The binder covers a mostly helical surface of an Actinomycetes MerR regulator, a DNA-binding transcriptional protein. Leucines, an alanine and a tyrosine lie there among charged side chains and short stretches of loop.

Target sequence: MRIGTLSRRTGVSIRLLRYYEEQGLLAPRRLPSGYREYGEADVRTVRSIRTLLAAGLSTRTIAELLPCMVDDGEGPAPGCADLLPDLYRERERLDGAIADLVAARAALDTIIATTPPREPDDLDDLGDTGDLDGTDSRCSATAR

Starting minibinder, 64 residues: SLARLFAIGLEIVDELEREGVTEESKAEARERYGREIAARLAVHDNPEARADLIAMFERFLEDA

Predicted complex (target, then binder):
Amino acid sequence: MRIGTLSRRTGVSIRLLRYYEEQGLLAPRRLPSGYREYGEADVRTVRSIRTLLAAGLSTRTIAELLPCMVDDGEGPAPGCADLLPDLYRERERLDGAIADLVAARAALDTIIATTPPREPDDLDDLGDTGDLDGTDSRCSATAR
Amino acid sequence: SLARLFAIGLEIVDELEREGVTEESKAEARERYGREIAARLAVHDNPEARADLIAMFERFLEDA
């Protein structure tokens, strides 16, 4: 497939796909004519890059990790175990983000549980009483 | 996400190229992209991720 088809299938702009190639994350075949030819493996690679970026990984780390994720029938490449300290560090960072999201969801659950159903002209039925807000029971011991 | 921030950076450069490239418009583009990064980059994001976004943006801004 051509780069335009790859862009459409992955939702990644042509300029960004060429930047990935420049950074060594994407390596399309070259036809004798000089045209770049992409295959289904390149679609998977671009999708993996997007997933790893969404997890907060740097392009340097992604470049090291991609060879370990490619299914070429050989299993993980030699030296993939050397990435384990970096992977544990990224996992620890994700654990922190998950904890923050859990706390945010708990705060929303409290607001929902203490907010009566909306009526047309009554948007703030909790009032400003500190007892409702200051006595909300969350999983954490917070200063009230 | 980082993927979204990469896309936003290129959108800003594309807009700059259409509207006119000057030192002033480049400075405005850097400031705009800095605000987008600040708004979307989580506290727990990898510090290298910010450097990647900036390097990509400056690379394309240089070509503009």

All structures and binding outcomes described here are computed predictions, not measurements. Each step makes one mutation in the binder and compares it with the baseline, the best design so far.

Q: Binder A49, in helix 3, only grazes target G56 and S58. Is A to F at position 49 predicted to bind better or worse than the starting design?

A: Far better; predicted binding improves greatly, and this becomes the baseline. F49 packs against target L53 and G56, probably filling space that alanine leaves empty. Binder L2 shifts from those residues to target A54, which binder A3 also meets.

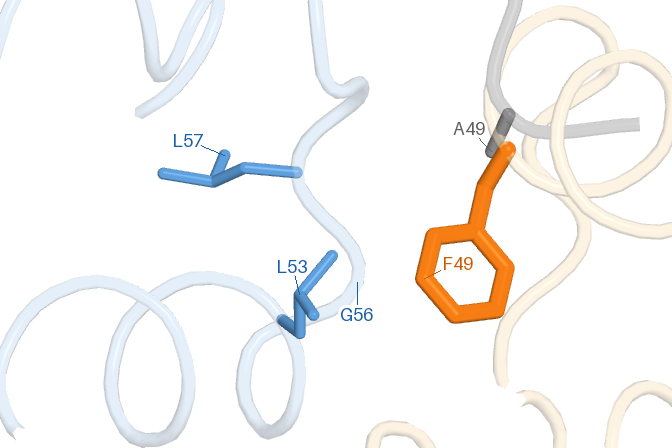
A to F at position 49, with the old side chain gray, the new one orange, and target L53, G56 and L57 blue. Here and below, any dashes link polar atoms that lie close in one sampled model; the text goes by what most predictions agree on, which may be fewer bonds.

Q: Binder D52, in helix 3, rests against target S58 and T59 and hydrogen-bonds to the backbone and side chain of T59. How does D to N at position 52 look for binding?

A: Very poor; predicted binding deteriorates sharply, so D52 stays. The variant cannot be placed reliably on the target. Asparagine is similar in size, which suggests that the carboxylate itself matters.

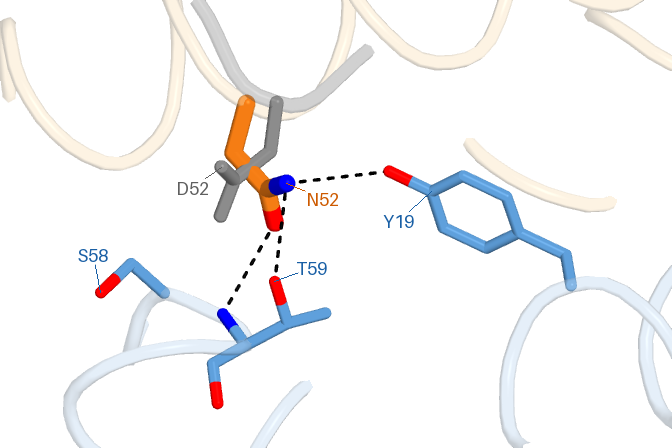
D to N at position 52, with target Y19, S58 and T59.

Q: Binder F49 lies against target L53 and G56. What happens to predicted affinity with F to W at position 49?

A: It falls steeply, and F49 stays. No dependable bound arrangement emerges, perhaps because the larger ring does not fit.

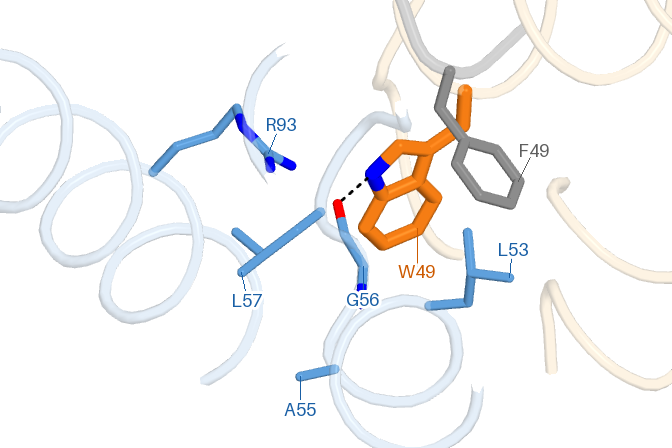
F to W at position 49, with target L53, G56, L57 and R93.

Q: Binder D14, in helix 1, forms a salt bridge with target R15. Should D to Y at position 14 bind better or worse than the baseline?

A: Worse; modelled binding drops, and D14 is kept. Tyrosine only brushes R15, so the likely cost is a lost polar interaction with little packing in return.

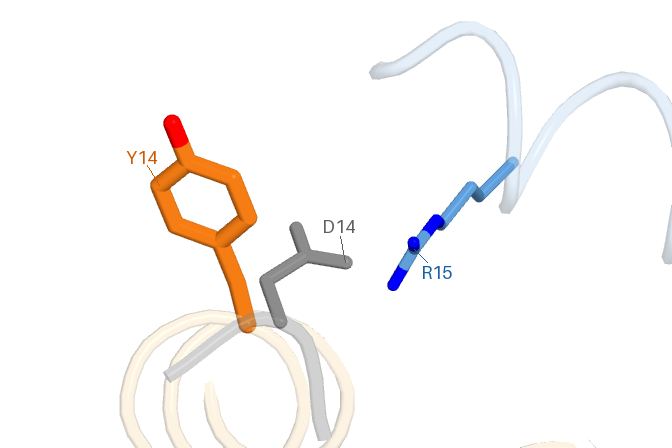
D to Y at position 14, with target R15.

Q: Binder L10, in helix 1, sits against target R15 and L16. How does L to A at position 10 look?

A: Promising: predicted binding improves, and A10 joins the baseline. Alanine still touches R15, while binder F6 gains contact with target T59, binder V13 with target R15, and binder F49 with target L57. The smaller side chain may let the helices settle closer.

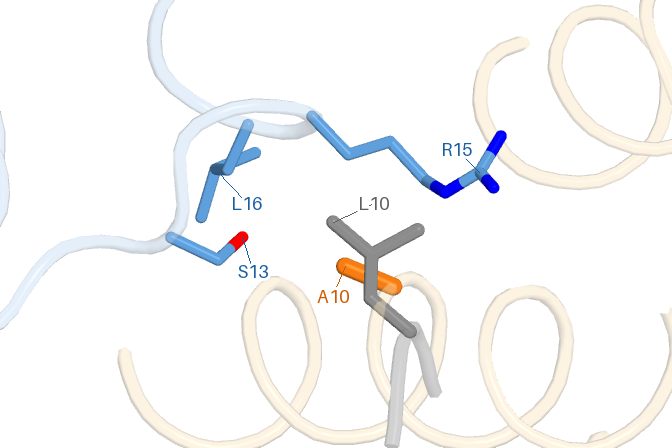
L to A at position 10, with target S13, R15 and L16.

Q: Binder A55, in helix 3, scarcely reaches target Y19. How does predicted affinity respond to A to V at position 55?

A: It holds steady, and A55 remains. Valine makes no lasting contact with the target, so this position seems peripheral.

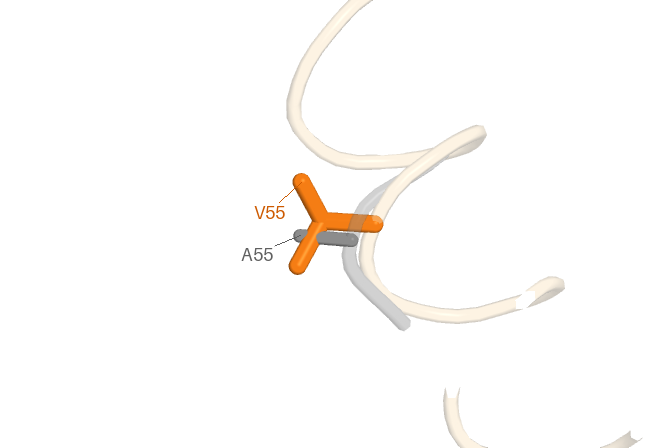
A to V at position 55, with no target residue near enough to draw.

Q: Binder A7, in helix 1, lightly touches target L16. Is A to D at position 7 expected to bind better or worse?

A: Better; predicted binding improves, and D7 is carried forward. It forms a salt bridge with target R50, which probably puts an underused position to work.

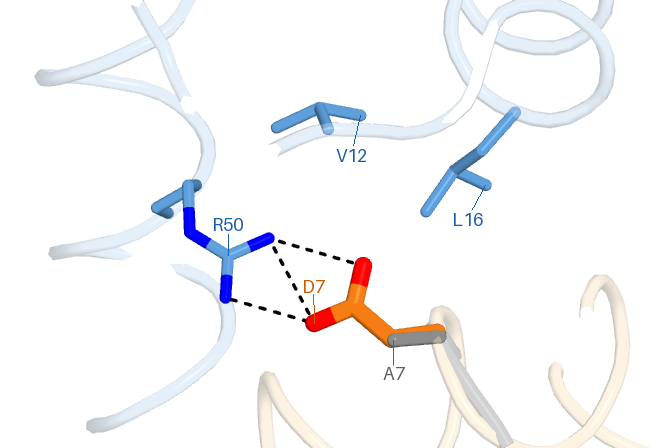
A to D at position 7, with target V12, L16 and R50.

Q: Binder F60, in helix 3, leans on target R15 and Y19. What is the outlook for F to D at position 60?

A: Poor; computed binding deteriorates, so F60 stays. Aspartate touches R15 and forms a salt bridge with it but loses Y19, and contacts shift elsewhere. The charge pair apparently cannot replace hydrophobic packing on the tyrosine.

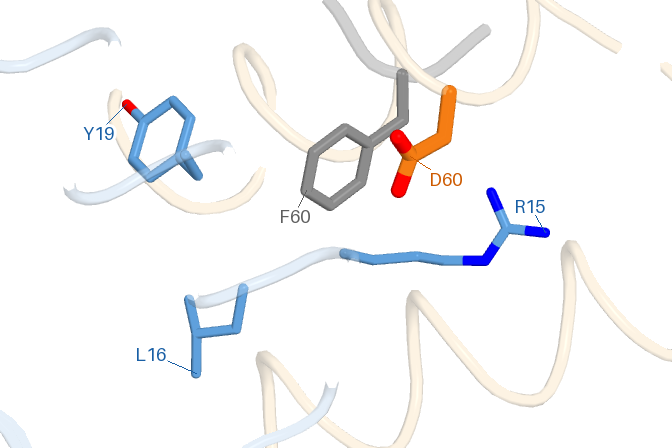
F to D at position 60, with target R15, L16 and Y19.

Q: Binder D14 pairs with the positive charge of target R15. What does D to S at position 14 do to predicted affinity?

A: It stays about level, and D14 is retained. Serine hydrogen-bonds to R15. Taken with the tyrosine result, this suggests that a polar contact suffices here, even without charge.

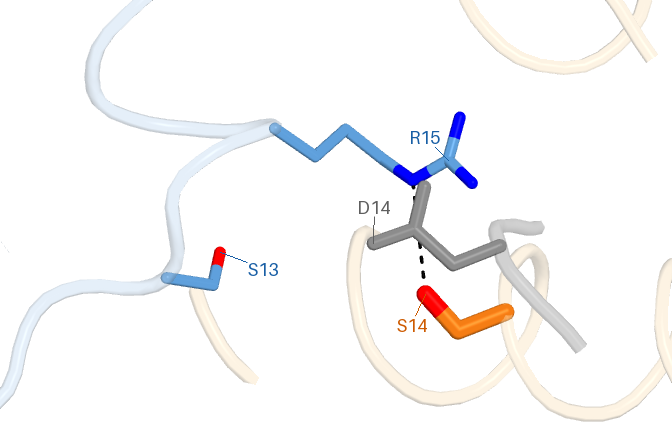
D to S at position 14, with target S13 and R15.

Q: Binder L2, in helix 1, contacts target A54. Should L to I at position 2 bind better or worse?

A: Neither; predicted binding is about the same, and L2 stays. Isoleucine keeps the A54 contact, so either hydrophobic shape seems to serve.

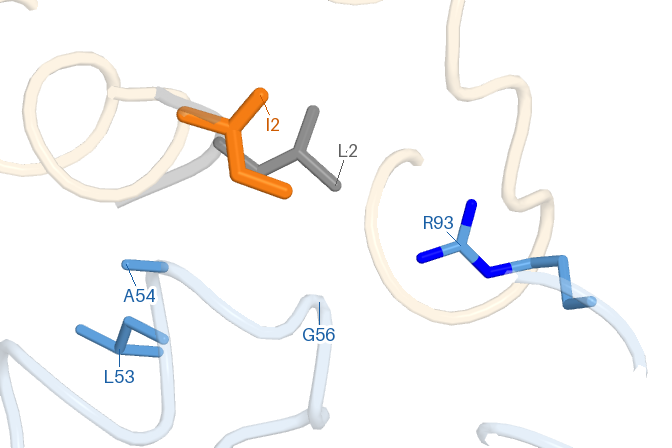
L to I at position 2, with target L53, A54, G56 and R93.

Q: Binder M56, in helix 3, rests on target Y19. How does M to F at position 56 look?

A: Unfavorable; modelled binding weakens, and M56 is kept. The ring reaches target R15 and L16 as well as Y19, but binder F6 loses target T59, binder F49 loses target L57, and binder R59 nears the like charge of target R18. The rigid ring may nudge the binder out of position.

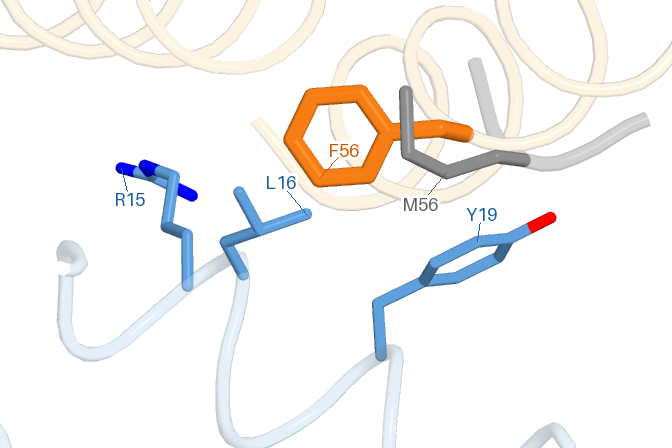
M to F at position 56, with target R15, L16 and Y19.

Q: With A10 and D7 in the baseline, binder F49 touches target L53, G56 and L57. How does F to W at position 49 change predicted affinity in this setting?

A: It falls a long way, and F49 stays. Tryptophan keeps only G56, while binder L2 parts from target A54 and binder N46 from target R93. Excess bulk is again the likely cause.

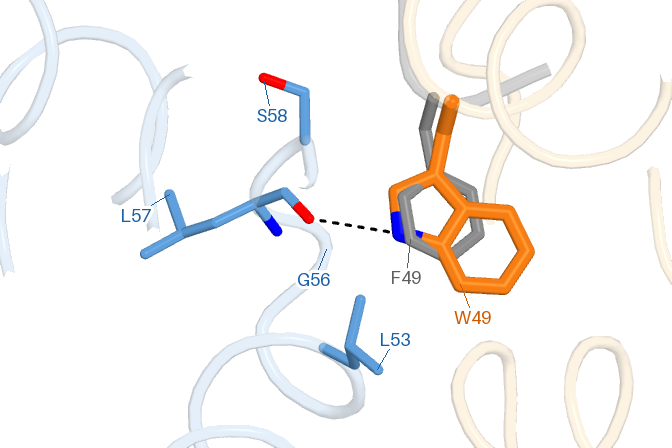
F to W at position 49, with target L53, G56, L57 and S58.

Q: Binder E17, in helix 1, makes a salt bridge with target R15. Is E to L at position 17 expected to bind better or worse?

A: Neither; computed binding hardly moves, and E17 remains. Leucine only skims R15, but binder D14 now packs against that arginine and may compensate.

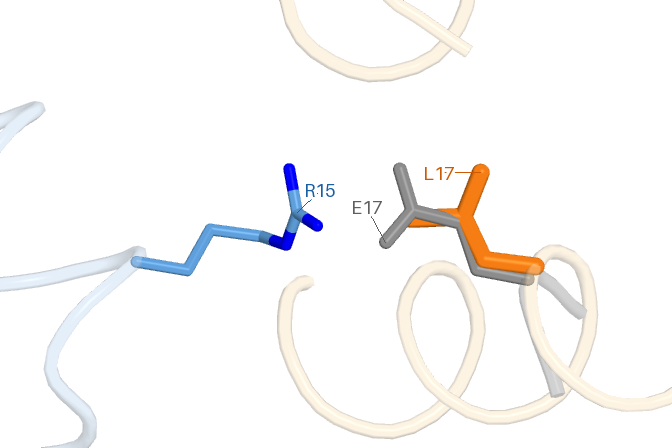
E to L at position 17, with target R15.

Q: Binder D52 lies against target S58 and T59, hydrogen-bonding to the latter. What is the outlook for D to I at position 52?

A: Very poor; predicted binding declines sharply, so D52 stays. Isoleucine merely grazes S58, and its side chain cannot hydrogen-bond. Binder N46 also loses its hold on target G56 and R93, and binder E48 its hydrogen bond to target S58. Since asparagine fares badly too, the carboxylate probably anchors this region.

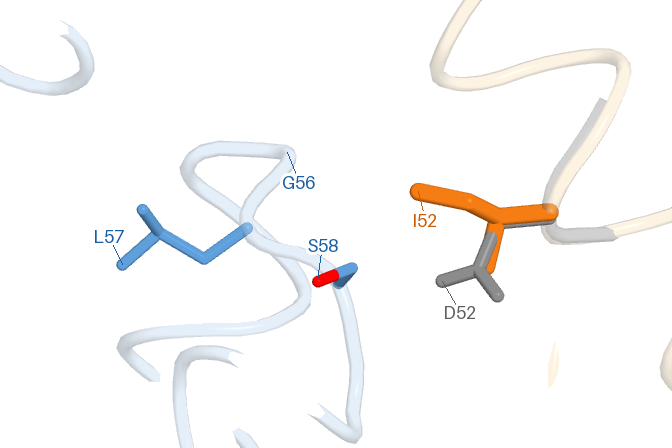
D to I at position 52, with the old binder laid onto the new pose beside target G56, L57 and S58.

Q: Binder D14 is salt-bridged to target R15. What happens to predicted affinity with D to E at position 14?

A: It holds steady, and D14 stays. Glutamate preserves the bridge, which seems enough even though binder A10 and V13 lose touch with R15.

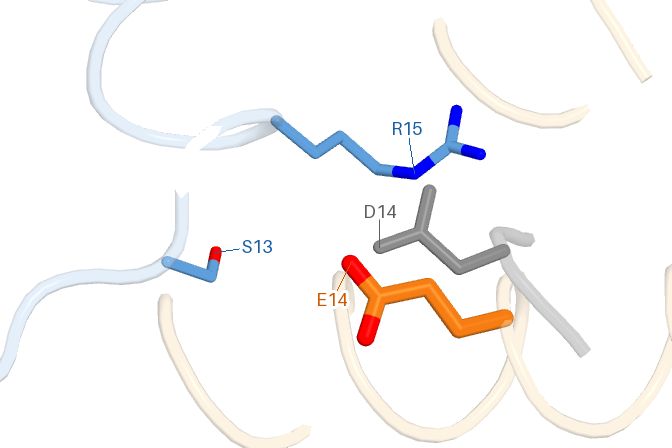
D to E at position 14, with target S13 and R15.

Q: Binder F60 covers target R15 and Y19. Should F to L at position 60 bind better or worse?

A: Neither; modelled binding is much the same, and F60 is kept. Leucine touches both residues, while binder R59 gains contact with target Y19 and binder D63 nears the like charge of target E22. Given the aspartate result, hydrophobicity appears to matter more than aromaticity.

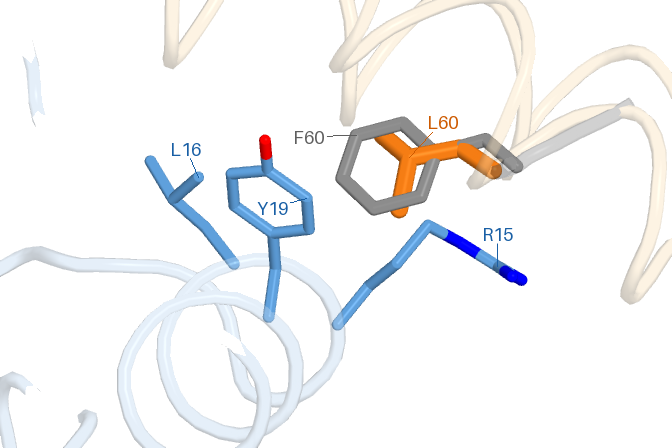
F to L at position 60, with target R15, L16 and Y19.

Q: Binder R59, in helix 3, forms a salt bridge with target E22. How does R to K at position 59 look?

A: Unremarkable, with predicted binding essentially unchanged, so R59 stays. Lysine keeps the bridge, suggesting that either positive side chain will do.

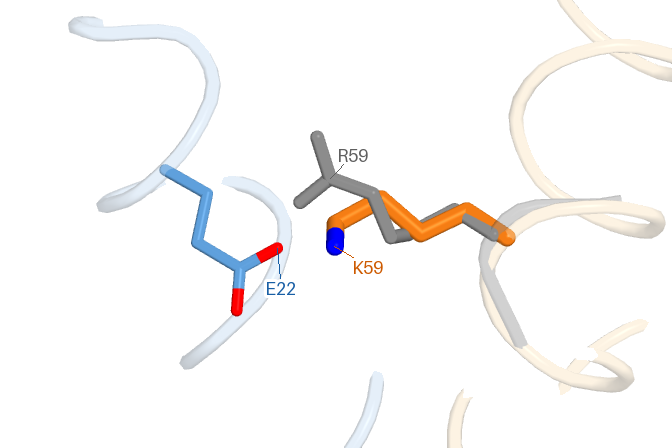
R to K at position 59, with target E22.

The best design combines A to F at position 49, L to A at position 10 and A to D at position 7. It is predicted to bind far better than the start, with a confidently modelled interface.

Final sequence: SLARLFDIGAEIVDELEREGVTEESKAEARERYGREIAARLAVHDNPEFRADLIAMFERFLEDA

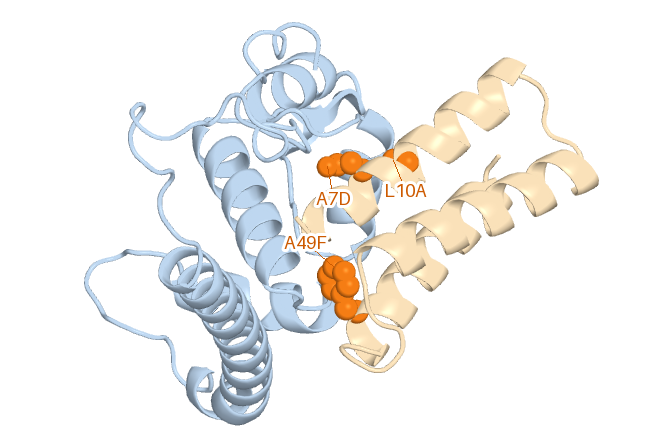
The final complex, with the target pale blue, the binder pale orange, and side chains that differ from the start as orange spheres.

The predictions most strongly favor two features of binder helix 3: phenylalanine at 49 against target L53, G56 and L57, and aspartate at 52 hydrogen-bonded to target T59. Over target Y19, they prefer methionine at binder position 56 and a hydrophobic phenylalanine or leucine at 60. In binder helix 1, they favor aspartate at 7 facing target R50, a small residue at 10, and a side chain at 14 that makes a salt bridge or hydrogen bond with target R15. Binder positions 2, 17, 55 and 59 tolerate the substitutions tried.

The predictions argue against oversized rings (tryptophan at 49, phenylalanine at 56, tyrosine at 14), against giving up the carboxylate at 52, and against trading hydrophobic packing for a negative charge at 60.